# Nanobody substitutions against turtle D-3-phosphoglycerate dehydrogenase

An exposed leucine on a β-strand sits at the heart of this site, with aromatic side chains from the nanobody gathered around it. The target is listed as D-3-phosphoglycerate dehydrogenase from Testudinoidea, and the sequence may cover only one domain. Every structure and binding effect described here is a computational prediction, with no measurement behind it.

Target: MFSFSLSASDPVRIEADVGEDVLLPCIVERRDAVRLPNPTVNWQWSGRCEVVNSYYNGKNHPEHQCGRYNGRTEFSSQGLSDGNASLLLKNVTPGDFGNYTCHASLYENTPQTLQTVLLMPKKTPGRSTTFPYQP

Starting nanobody: QVQLQESGGGLVQAGGSLRLSCAASGSINRIYRMGWYRQAPGKEREFVAAIFGGGFIRYADSVKGRFTISRDNAKNTVYLQMNSLKPEDTAVYYCAVSDIRRPSRKYWGQGTQVTVSS

Numbering runs sequentially along each chain, with no antibody scheme. That leucine is target L23, met by binder Y32, F52 and F56. Each round makes a substitution in the template, meaning the best design so far.

## Round 1: G54→R

Binder G54, in CDR2, only grazes target S76 and N84. With arginine there, the nanobody is predicted to bind far worse and has no reliable docked position. A long, charged side chain may not fit so close to the target's loops.

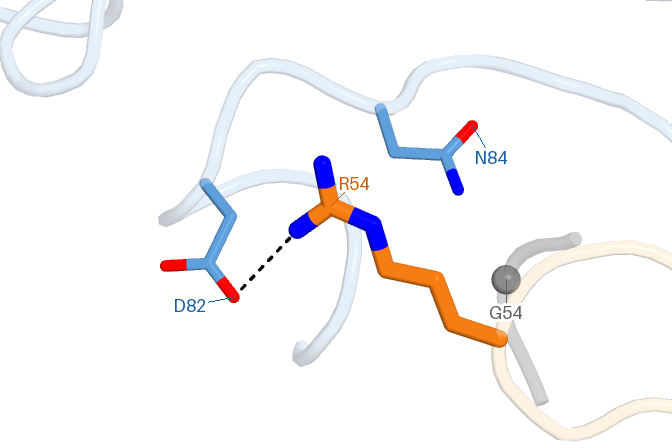
G54→R near target D82 and N84, with the old side chain gray, the new one orange and target residues blue. Here and below, any dashes link polar atoms that lie close in one sampled model; the text follows the consensus of the predictions, so the two can differ.

## Round 2: F52→T

Binder F52, also in CDR2, rests against target L23 and L88. Threonine is predicted to bind much worse, and the complex becomes uncertain. A short, partly polar side chain probably cannot cover these leucines as a ring does.

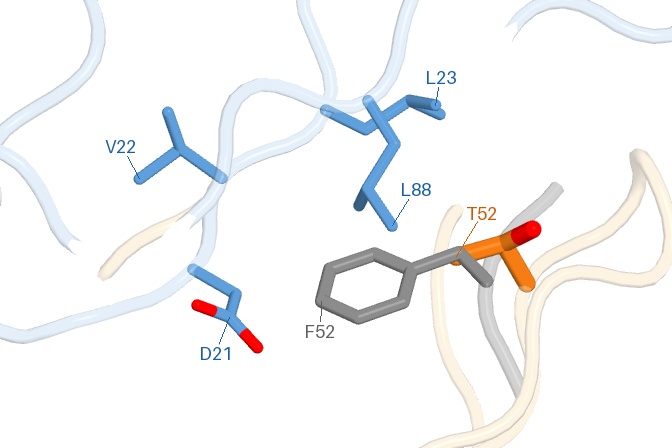
F52→T, laid onto the earlier design's pose, with target D21, V22, L23 and L88.

## Round 3: F56→G

The CDR2 ring of F56 spans target L23, E74, F75, S76 and L88. Predicted binding falls sharply with glycine, and no dependable pose remains. Removing the side chain presumably leaves this broad patch uncovered and loosens the binder's loop.

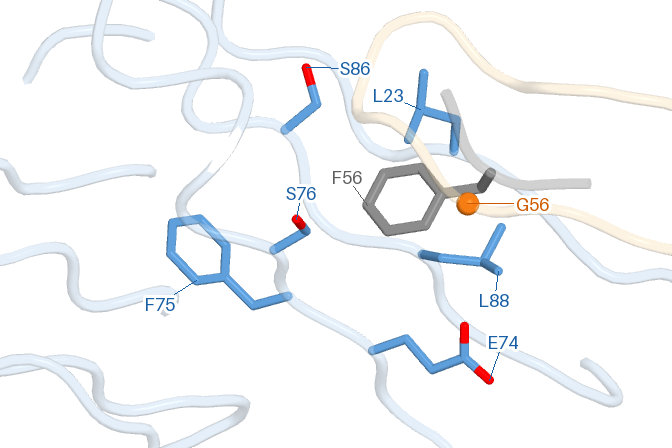
F56→G with target L23, E74, F75, S76, S86 and L88.

## Round 4: R30→E

In CDR1, binder R30 lies against target I27. The glutamate variant is predicted to bind better and becomes the template. E30 keeps the I27 contact and adds a salt bridge to R31, on a target helix. The likely gain comes from replacing a positive charge near that arginine with a complementary one.

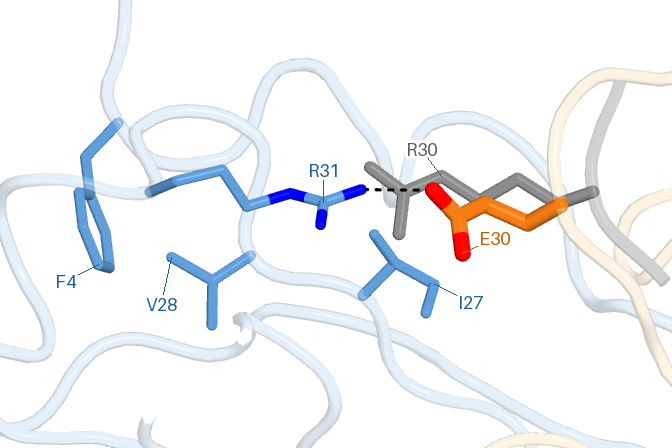
R30→E with target F4, I27, V28 and R31.

## Round 5: Y32→W

Binder Y32, in CDR1, contacts target I14 and L23 and hydrogen-bonds to the L23 backbone. Tryptophan is predicted to bind far worse, with no trustworthy placement. Although aromatic, it is bulkier and lacks the hydroxyl, so it probably cannot reproduce tyrosine's fit.

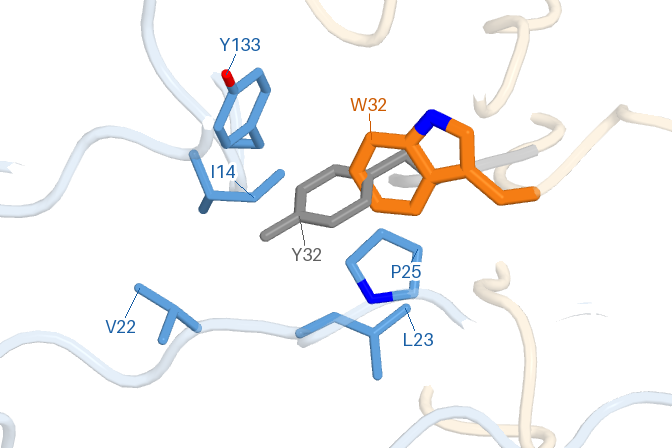
Y32→W with target I14, V22, L23, P25 and Y133.

## Round 6: F56→L

Binder F56 covers target L23, L88 and the loop from E74 to S76. Leucine brings a large predicted loss, and the binding mode is unresolved. Together with the glycine result, this suggests that the patch needs the reach and flat face of a ring, beyond simple hydrophobicity.

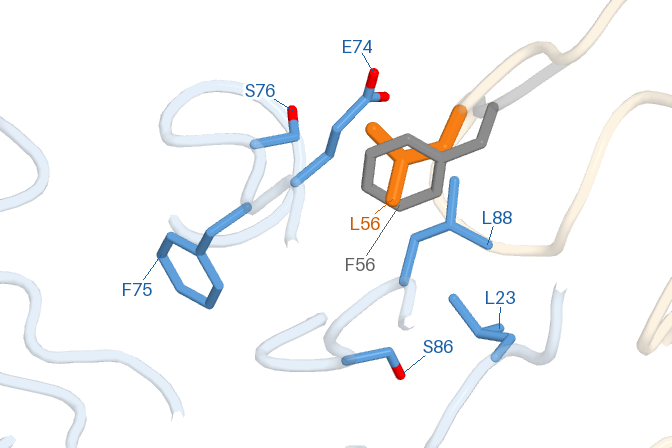
F56→L with target L23, E74, F75, S76, S86 and L88.

## Round 7: G54→H

In the current template, binder G54 brushes target S76, G79 and N84. The histidine version is predicted to bind much worse and finds no convincing pose. As with arginine, a bulky polar group may crowd this spot.

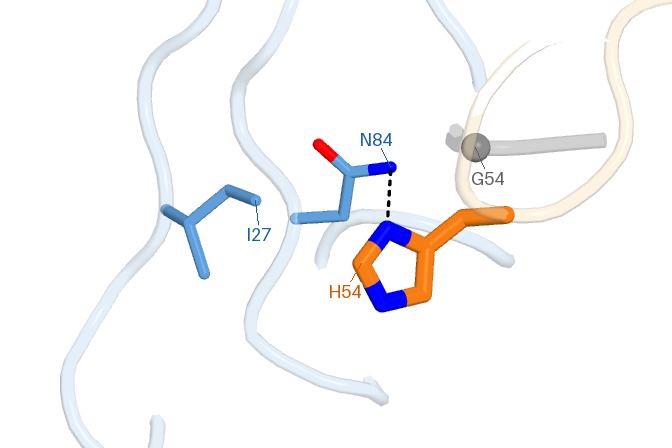
G54→H with target I27 and N84.

## Round 8: R101→D

Binder R101, in CDR3, makes only glancing contact with target V12. With aspartate, predicted binding is far worse and the docking is unreliable. So light a contact does not explain the loss. Charge reversal near a strand carrying target E15, or a change in CDR3 shape, could be responsible.

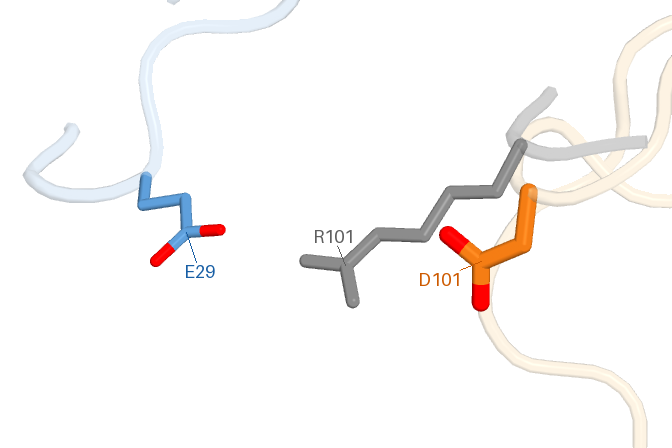
R101→D with target E29.

## Round 9: R58→I

Binder R58, in CDR2, forms salt bridges with target D21 and E74 in the template, despite sitting near the positive K90. Isoleucine is predicted to bind far worse.

I58 still leans on D21 but cannot pair with either acid, which is the likeliest cause. Elsewhere, binder S104 gains contact with target E15, binder E30 loses target I27, and binder K106 comes near the like-charged target K122.

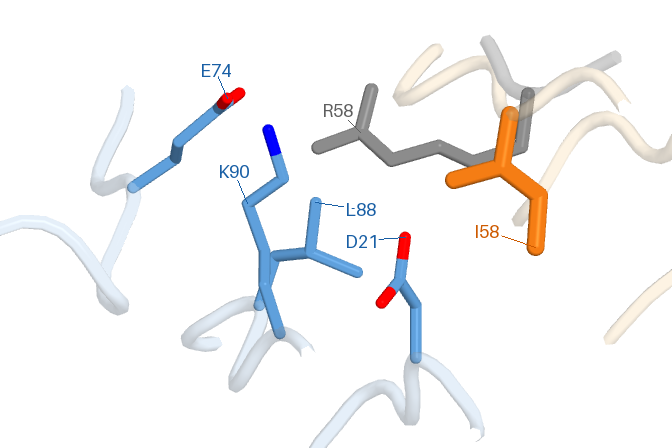
R58→I with target D21, E74, L88 and K90.

## Round 10: R58→N

Asparagine now replaces the binder arginine that bridges target D21 and E74. The result is predicted to bind much worse, without a credible pose. Asparagine can hydrogen-bond, but like isoleucine it is short and neutral, so the acids appear to need reach and positive charge.

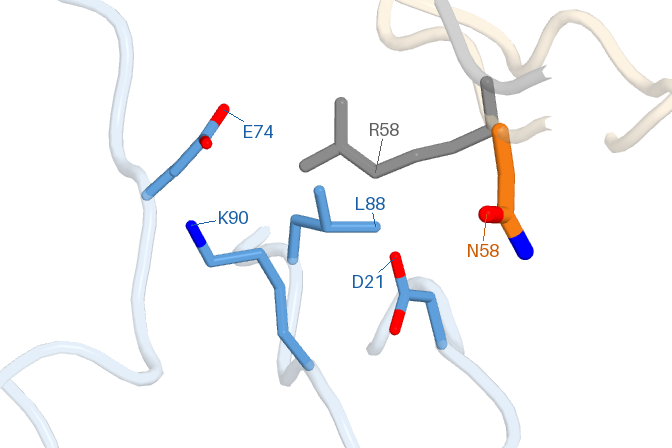
R58→N with target D21, E74, L88 and K90.

## Round 11: Y32→N

Binder Y32 sits against target I14 and L23, with a hydrogen bond to the L23 backbone. Asparagine is predicted to bind worse.

N32 keeps a bond to that backbone but loses the nonpolar contacts, and the pose shifts. Binder E30 leaves target I27 and R31, while binder F52 loses L23 and gains D21. Binder R101 and R102 engage target E15, through a backbone hydrogen bond and a salt bridge respectively. The ring seems to help hold the whole arrangement in place.

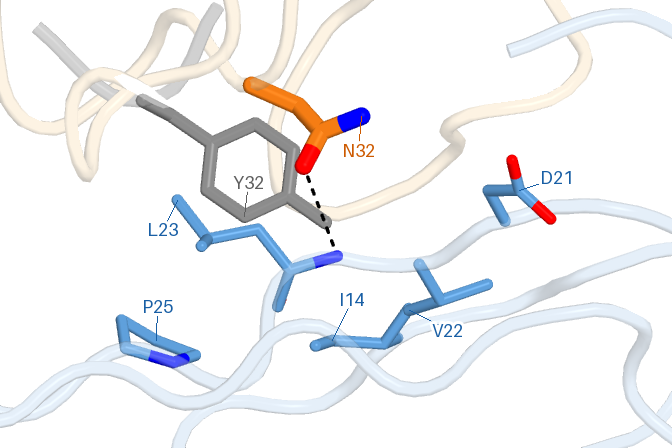
Y32→N with target I14, D21, V22, L23 and P25.

## Round 12: R101→K

Binder R101 just skims target V12. Lysine is predicted to bind about as well, so the template keeps arginine. K101 makes no lasting target contact. Set beside aspartate, this suggests that a long, positive side chain matters more here than touching V12.

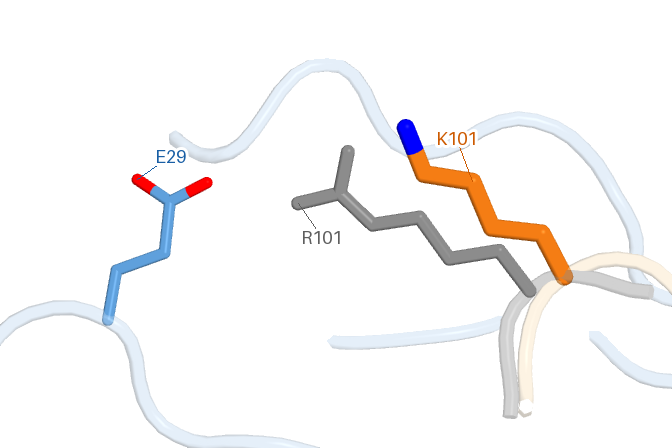
R101→K with target E29.

## Round 13: G54→P

Binder G54 lies at the edge of contact with target S76, G79 and N84. With proline, the nanobody is predicted to bind better, and this design becomes the template, carrying E30 and P54.

P54 settles against target L23 and N84. Its compact, nonpolar ring plausibly fills a space that does not suit arginine or histidine, and it may also stiffen CDR2.

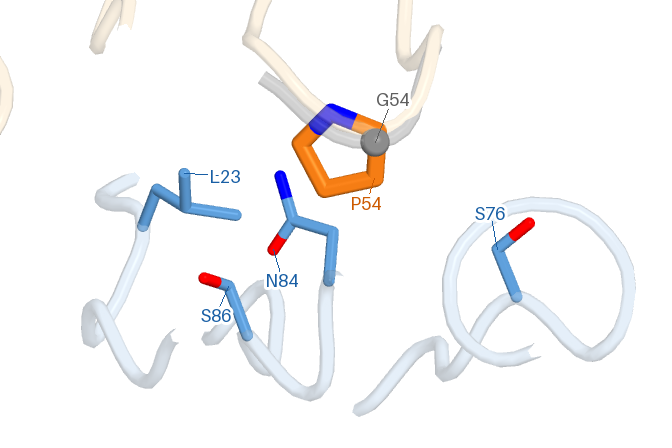
G54→P with target L23, S76, N84 and S86.

## Round 14: Y32→N

In the P54 template, binder Y32 touches target P25 as well as I14 and L23, and keeps its backbone hydrogen bond. Here asparagine is predicted to bind far worse.

N32 merely grazes target D21 and L23, without the hydrogen bond, and the pose moves. Binder R101 and R102 again pick up target E15, but E30 loses I27 and R31, and binder I100 loses I27. The larger penalty may reflect a template in which tyrosine has more to hold.

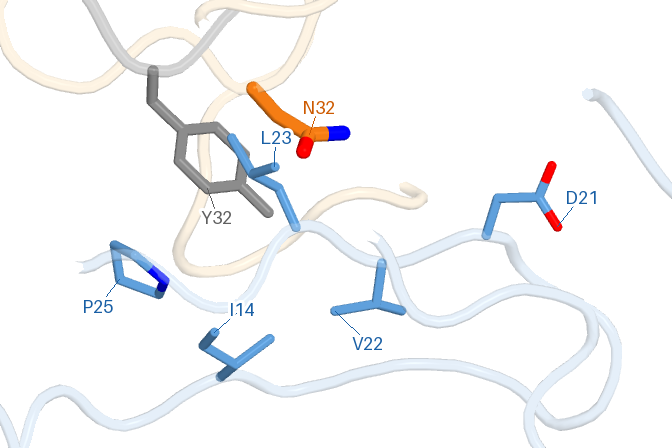
Y32→N with target I14, D21, V22, L23 and P25.

## Round 15: Y32→L

Leucine replaces binder Y32, which contacts target I14, L23 and P25 and bonds to the L23 backbone. Predicted binding is much worse.

L32 retains only the nonpolar contact with L23. The pose shifts, breaking binder E30's salt bridge to target R31 and binder I100's contact with target I27. All the replacements tried suggest that this position needs tyrosine's combination of shape and hydroxyl.

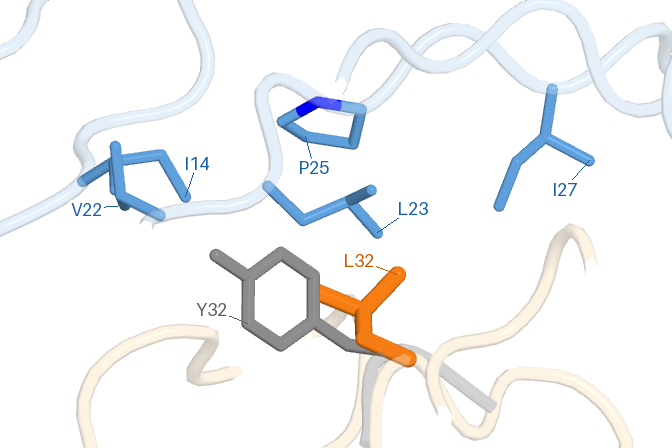
Y32→L with target I14, V22, L23, P25 and I27.

## Round 16: F52→W

Binder F52 covers target L23 and L88. Tryptophan leaves predicted binding essentially unchanged, and the template retains phenylalanine. W52 keeps both leucine contacts and also reaches D21. Given the threonine result, a large hydrophobic face seems necessary, with no evident reward for extra size.

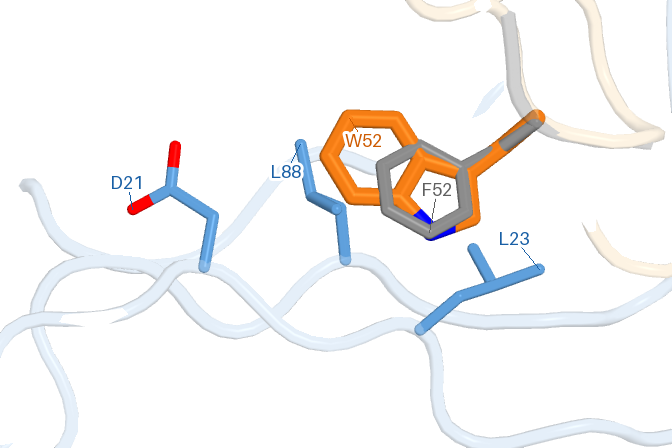
F52→W with target D21, L23 and L88.

## The resulting design

The best design is the round 13 template, carrying R30→E and G54→P. It is predicted to bind far better than the starting nanobody, with a confidently modelled interface.

Final nanobody: QVQLQESGGGLVQAGGSLRLSCAASGSINEIYRMGWYRQAPGKEREFVAAIFGPGFIRYADSVKGRFTISRDNAKNTVYLQMNSLKPEDTAVYYCAVSDIRRPSRKYWGQGTQVTVSS

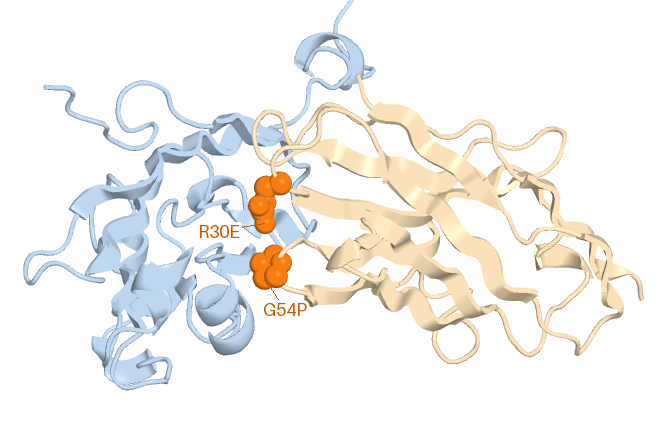
The whole final complex, with the target pale blue, the binder pale orange and the side chains that differ from the start as orange spheres.

## What this target wants

The predictions favor aromatic coverage around target L23: tyrosine at binder position 32, phenylalanine or tryptophan at 52, and phenylalanine at 56. A compact proline at 54 adds to that cluster. Around it, they favor complementary charges, with binder E30 facing target R31 and binder R58 reaching target D21 and E74. Position 101 accepts arginine or lysine.

In CDR3, I100 contacts target P25 and I27, P103 contacts V12 and I14, and S104 bonds to the E15 backbone. These were never substituted, so their preferences are unknown.

The predictions argue against shrinking the aromatics, enlarging Y32, putting bulky polar groups at 54, neutralizing R58 or placing aspartate at 101.